Scientist: The target is an AB hydrolase-1 domain-containing protein from Brugia timori, possibly a single domain of it.

Target sequence: MWRSKTVRPTEGTFLAGGYEIFFRETVPPQEVIYKGTILLIHGQSFSSSTWLENSTMQVFSAAGYRCLAFDMPGCGKTGGPTVSDSKKAEIIPLAMHALELETVIFFS

Starting minibinder: SNYDPVQDQDGIAVVVDGSIESVNRAEKKLNKKLKEYKKLYEKSGKKDKSLEVRIELTKILLDILESIRKLLQ

Computed backbone of the complex, before any changes:
């Protein structure tokens, strides 16, 4: 798998729990040893863009972490109305399955 | 050389590896943090918005862990 020499965010969508979820990803630069995968969880009034705007994803990927950040339903670029906290919690394992994630570090 | 920004950032990190033990450890850490945040929030007169967000996020993480636990049964 080829990786860039710099940290450059990418974006995409996936289906989980009946939603088309928008996500952002950063990966370690080519020369940096992979240390693990971080799933960043945003708060109610925020979105995945928060983690790029405050440089958290870039800092973590420069240190060797693959970072994934989702927009919860009704937040950022994920459509639909907002959902209850229990529904948000049900979506995260489905998202991990869709992205084939087994071991993750949750960060908030 | 051994810098790890995940440990140095202002936030909470918990590891989940598909075992019930990892969920139990993560829940223990989050419950400890939740108590700390609630105590500080009460001392602020319930006016500290950043603590309010921290409490919300900690509760969401605990709900995520419960959902994962149900899948591991």
């Amino acid at each position: 798998m080829w990786r860039s020499k710099t940290v450059r965010p990418t974006e995409g969508t996936f289906l989980a729990g009946g939603y088309e979820i928008f996500f952002r990803e950063t990966v370690p630069p080519q020369e940096v040893i992979y240390k693990g995968t971080i799933l960043l969880i945003h708060g109610q009034s925020f979105s995945s863009s928060t983690w790029l705007e405050n440089s958290t994803m870039q800092v973590f990927s420069a240190a060797g972490y693959r970072c994934l950040a989702f927009d919860m339903p009704g937040c950022g670029k994920t459509g639909g109305p907002t959902v209850s906290d229990s529904k948000k919690a049900e979506i995260i394992p489905l998202a991990m399955h869709a992205l084939e994630l087994e071991t993750v570090i949750f960060f908030s | 050389s051994n810098y790890d920004p995940v440990q140095d950032q202002d936030g909470i990190a918990v590891v989940v590896d598909g075992s019930i033990e990892s969920v139990n450890r993560a829940e223990k850490k989050l419950n400890k943090k939740l108590k700390e945040y609630k105590k500080l929030y009460e001392k602020s007169g319930k006016k500290d918005k950043s603590l309010e967000v921290r409490i919300e996020l900690t509760k969401i993480l605990l709900d995520i862990l419960e959902s994962i636990r149900k899948l591991l049964q």

Where does the binder sit?

Colleague: Along a largely hydrophobic target strand. Binder Ile12, Val14 and Val16 make backbone hydrogen bonds to target Ser108, Phe106 and Val104. The binder's second helix covers target Ile41, Ala89 and Pro93, while its opening loop meets target Phe60 and Tyr65. All structures and outcomes here are computed, not measured.

Scientist: What does D17T do, just after the binder's strand?

Colleague: It is predicted to bind far more weakly. Binder Asp17 rests against target Thr103, whereas the variant has no reliable placement. A branched threonine may suit this loop poorly.

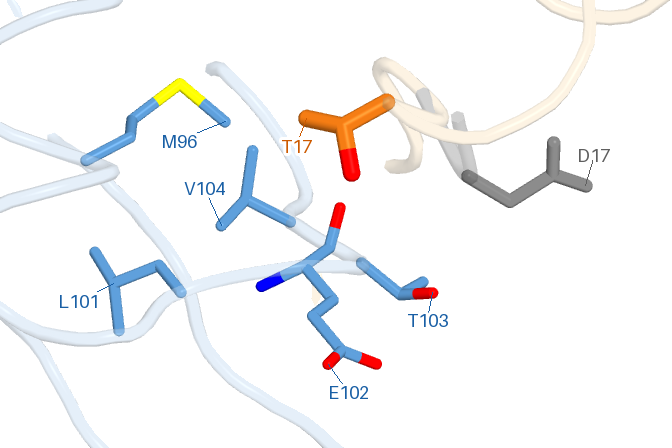
D17T overlaid on the earlier pose near target Thr103, with the old side chain gray, the new orange and target residues blue. These views use one predicted model apiece and draw its polar contacts as dashes; the description keeps to bonds found in a majority of the models.

Scientist: And V15A, within the strand?

Colleague: It comes out far behind in the prediction. Binder Val15 only grazes target Thr103, Val104 and Ile105, yet alanine leaves the docking uncertain. Valine's preference for strands may be what matters.

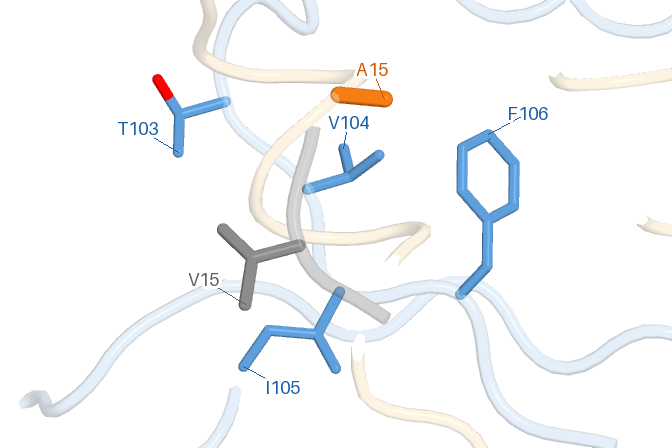
V15A overlaid on the earlier pose beside target Val104 and Ile105.

Scientist: What about K43A/L61F, one change in each helix?

Colleague: Predicted binding is much weaker. Binder residue 43 has no lasting contact either way. Binder Phe61 keeps target Ile41 but trades Phe106 for Ser108, and other helix contacts disappear, perhaps through crowding.

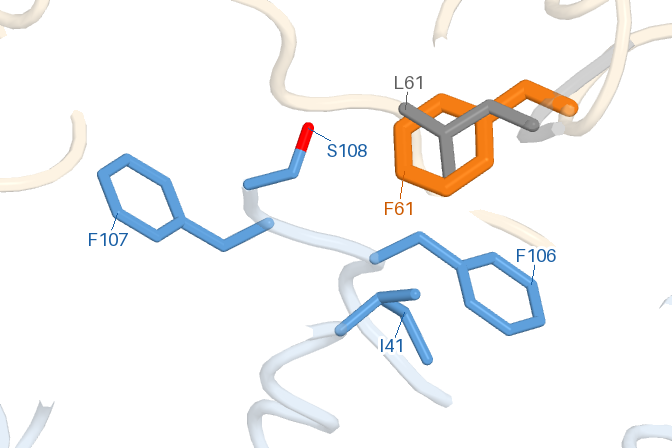
L61F among target Ile41, Phe106 and Ser108.

Scientist: How does A13V/V16I fare in the strand?

Colleague: It falls far behind in the prediction. Binder Ala13 skims the target strand and Val16 packs against target Phe106. With both enlarged, no dependable pose emerges, and either could be responsible.

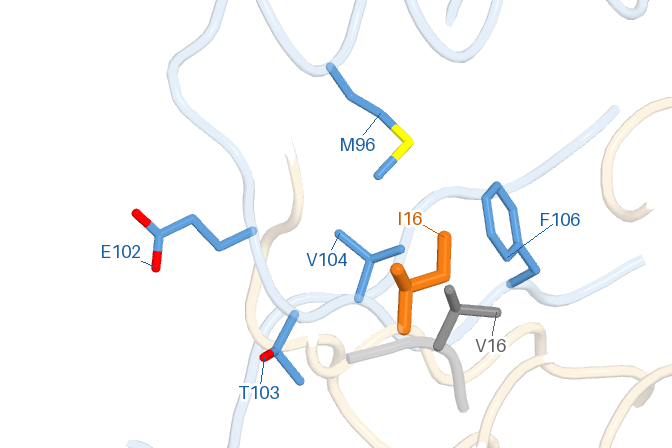
V16I overlaid on the earlier pose near target Val104 and Phe106.

Scientist: And I60F, in the second helix?

Colleague: This variant is predicted to bind more tightly and becomes the incumbent, the design that further changes build on. Binder Ile60 hardly reaches the target, but phenylalanine lies against target Ile41, Lys88 and Ala89. The ring plausibly fills spare space, outweighing a lost hydrogen bond from binder Ser67 to target Ala89.

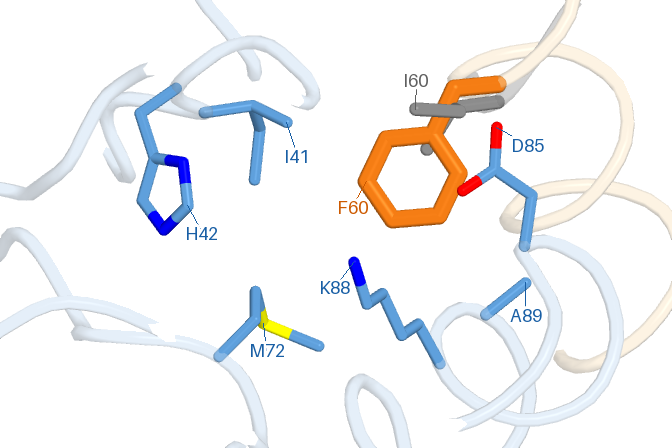
I60F among target Ile41, Lys88 and Ala89.

Scientist: What of V14I/L57T, in the strand and second helix?

Colleague: The prediction is about level, so the incumbent stays. Binder Ile14 preserves valine's contacts with target Phe106. Thr57 largely gives up leucine's packing against target Gly43 and Ser108, which may therefore be dispensable.

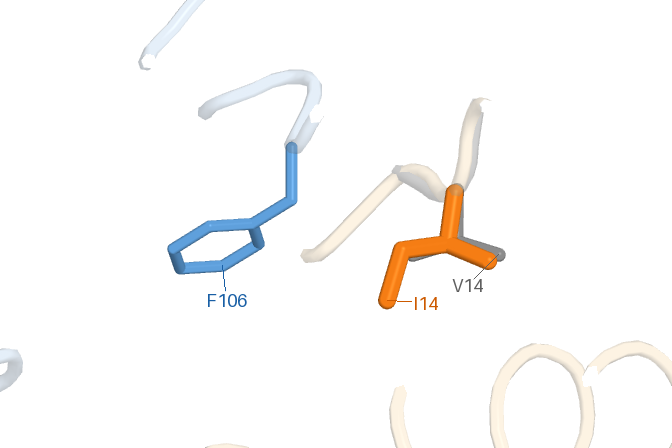
V14I beside target Phe106.

Scientist: And I12L/S67P, in the same two segments?

Colleague: The pair is predicted to bind far more weakly. Binder Leu12 keeps the backbone bond and Pro67 adds target Glu90, but binder Leu61 and Ile64 lose target Ile41. Proline may distort the helix.

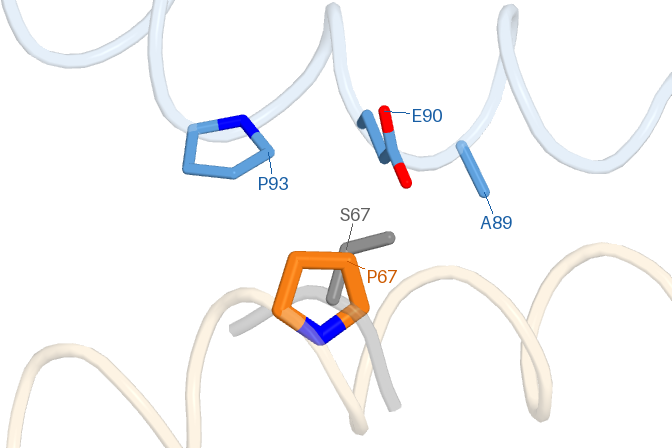
S67P near target Ala89, Glu90 and Pro93.

Scientist: What happens with I12Y/D63S?

Colleague: It comes out behind in the prediction. Binder Tyr12 loses the backbone bond to target Ser108, while helix residue 63 still just brushes target Ala89. The bulky ring may disturb strand pairing.

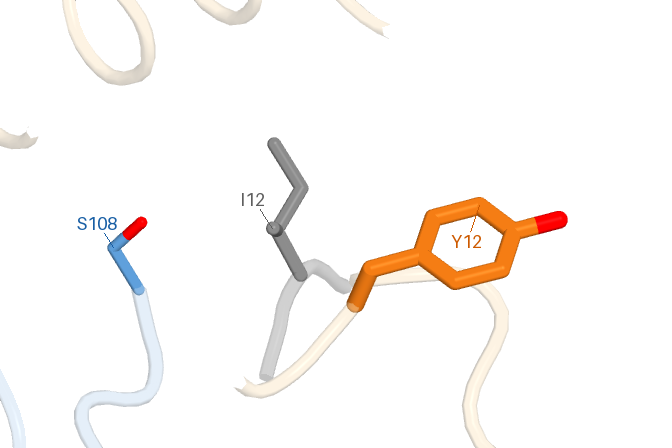
I12Y beside target Ser108.

Scientist: And D17G/L57F?

Colleague: Much weaker binding is predicted. Binder Gly17 scarcely meets target Thr103. Binder Phe57 reaches target Ile41, but its helix neighbours Phe60 and Leu61 lose that residue, suggesting competition for space. The strand's bond to target Ser108 also goes.

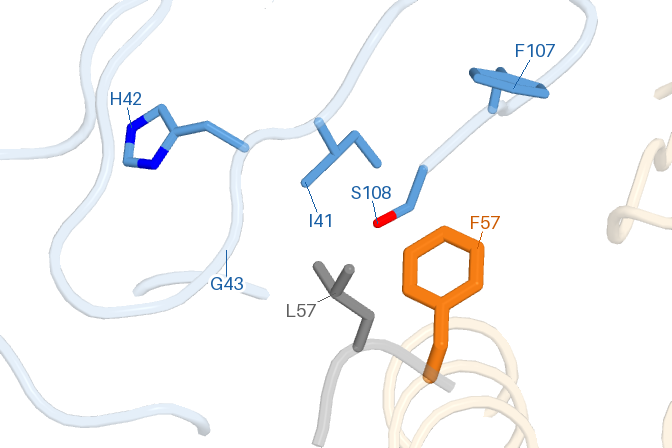
L57F near target Ile41, Gly43 and Ser108.

Scientist: How about G11A/I64Y, in the opening loop and second helix?

Colleague: That lands far behind in the prediction, without a trustworthy pose. Binder Gly11 has little contact, whereas Ile64 nestles among target Ile41, Ala89, Ile92 and Phe106. Tyrosine may not fit there, or the loop may need glycine's flexibility.

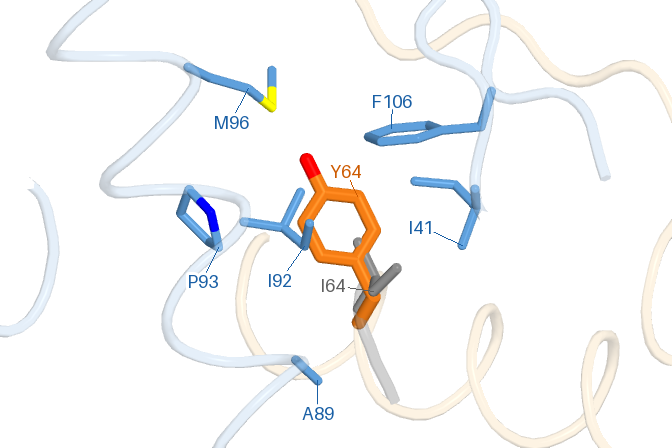
I64Y overlaid on the earlier pose among target Ile41, Ile92 and Phe106.

Scientist: And F60I/S67N?

Colleague: It is predicted to bind much more weakly and cannot be placed reliably. The binder loses its ring against target Ile41, Lys88 and Ala89, and its serine against target Pro93. The starting design docks with Ile60, so Asn67 probably contributes.

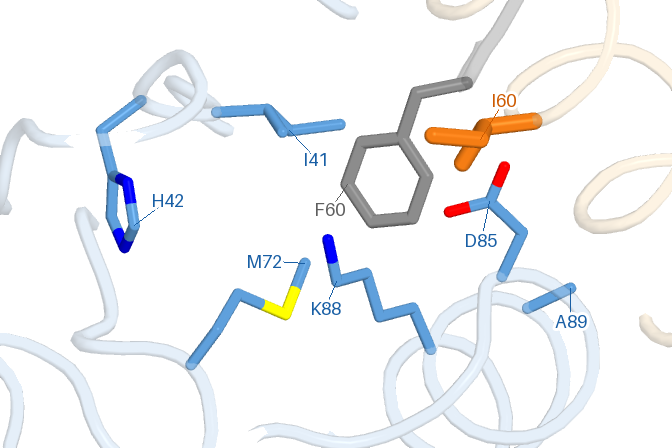
F60I near target Ile41, Lys88 and Ala89.

Scientist: What does P5I/S67N give?

Colleague: It trails the incumbent in the prediction. In the opening loop, Ile5 swaps target Phe60 for Tyr65, while binder Asn67 shifts from target Pro93 to Glu90. Losing either proline's rigidity or serine's compact fit could explain it.

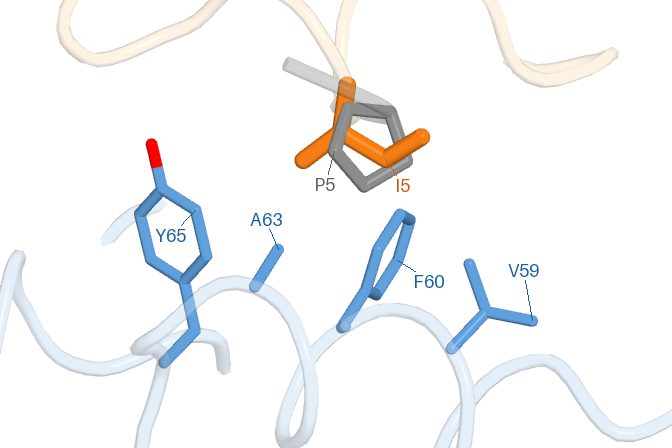
P5I among target Val59, Phe60, Ala63 and Tyr65.

Scientist: And V15K/D17L?

Colleague: Predicted binding weakens greatly. Binder Lys15 gains packing against target Ile105 and Leu17 retains target Thr103, so the contacts don't explain the loss.

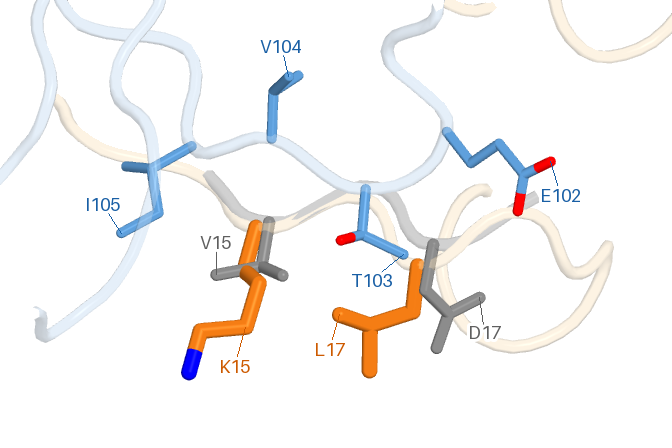
V15K/D17L beside target Thr103 and Ile105.

Scientist: What about I12V/L71A, in the strand and near the binder's end?

Colleague: It comes out ahead in the prediction and becomes the incumbent. Both smaller residues keep their partners, Val12 bonding to target Ser108 and Ala71 touching target Pro93. Binder Arg54 gains a hydrogen bond to Ser108's backbone and Ile68 reaches target Met96, although Val14 stops packing against target Phe106. Less bulk may let the binder settle, but neither change is isolated.

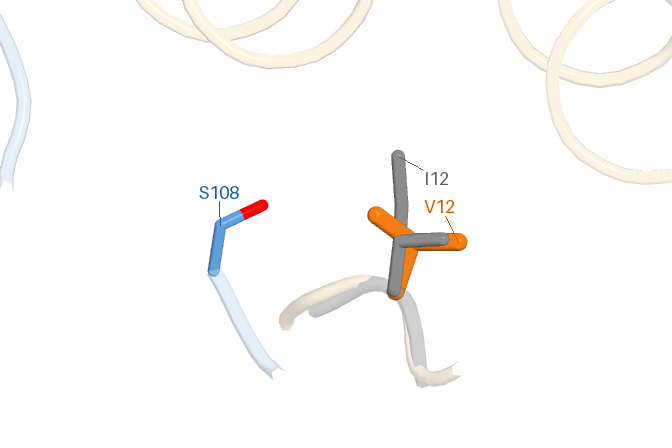
I12V beside target Ser108.

Scientist: And D17R/L57R?

Colleague: This variant is predicted to bind more weakly. Binder Arg17 still meets target Thr103, but Arg57 loses target Gly43. The binder also loses Arg54's hydrogen bond and Leu61's contact with target Ile41. A long, charged side chain may be awkward at 57.

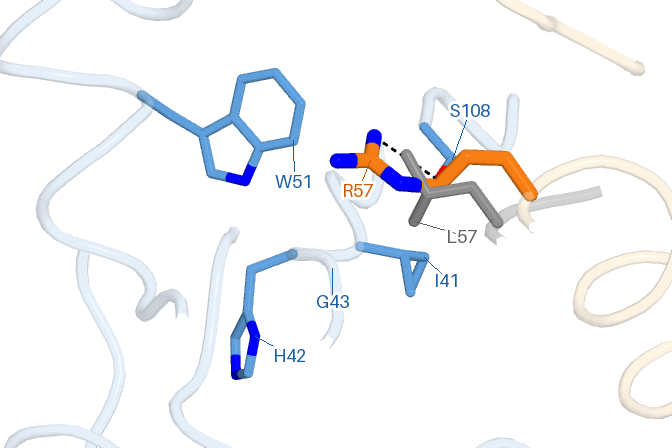
L57R near target Ile41, Gly43 and Ser108.

Scientist: How does L57D/D63L do?

Colleague: Tighter binding is predicted, making it the incumbent. Binder Asp57 only skims target Gly43 and Ser108, and Arg54's bond goes, but Leu63 now rests against target Asp85. Replacing binder Asp63 may relieve repulsion between the two acids, though either change could supply the gain.

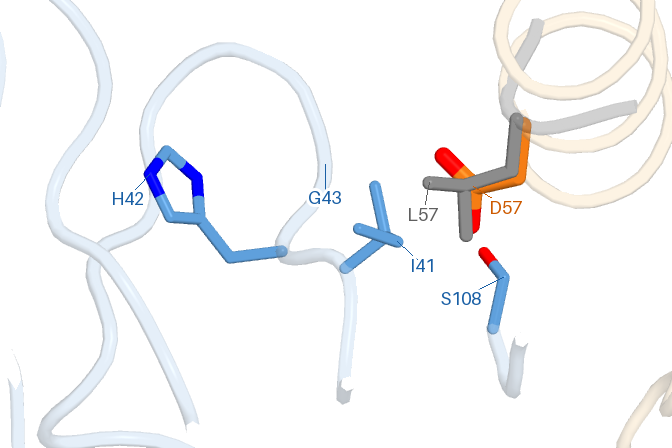
L57D near target Gly43 and Ser108.

Scientist: And V16M/D57Y?

Colleague: It comes out far behind in the prediction. Binder Met16 keeps valine's contacts and Tyr57 presses on target Gly43, but Asp17 loses target Thr103 and Ile68 moves from target Met96 to Pro93. Added bulk at either position may shift the binder.

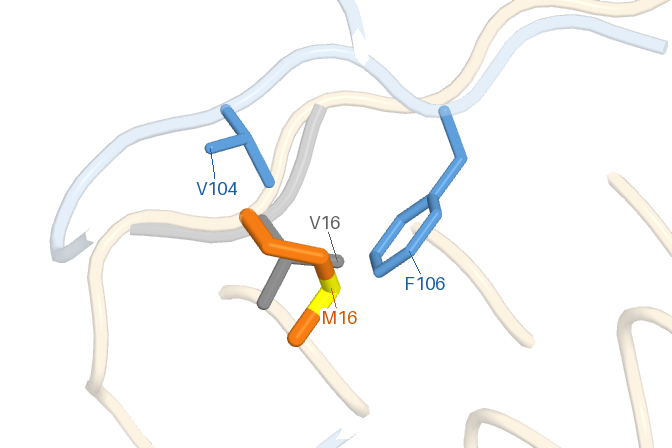
V16M beside target Val104 and Phe106.

Scientist: Which design is best overall?

Colleague: The one carrying I12V/L57D/I60F/D63L/L71A, predicted to bind far more tightly than the start: SNYDPVQDQDGVAVVVDGSIESVNRAEKKLNKKLKEYKKLYEKSGKKDKSLEVRIEDTKFLLLILESIRKALQ

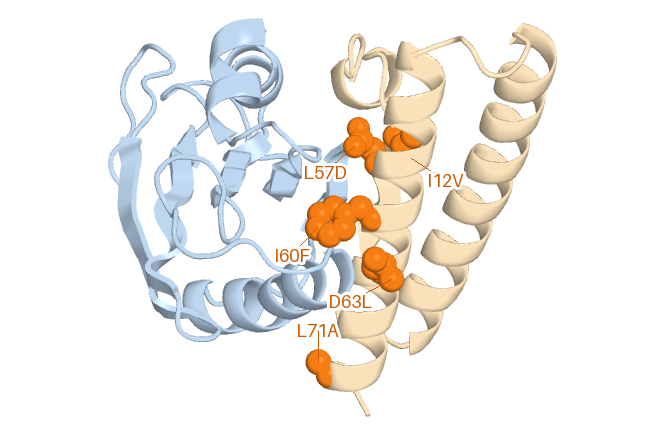
The final complex, with the target pale blue, the binder pale orange and side chains that differ from the start as orange spheres.

Scientist: So what does this target want from a binder?

Colleague: The predictions favor a binder strand with valines at 12, 14 and 16, paired through its backbone with target Ser108, Phe106 and Val104. They also favor a hydrophobic helix face, with an aromatic ring at binder 60 and aliphatic residues at 61, 64 and 68, covering target Ile41, Ala89, Met96 and Phe106. Binder Pro5 and Val6 cover the patch around target Phe60.

With less certainty, since the changes come in pairs, they favor a short side chain at binder 57, leucine at 63, and small residues at 67 and 71 against target Pro93. They argue against replacing binder Val15 or Asp17, putting proline within the second helix, and adding bulk at 12, 16, 57, 61 or 64.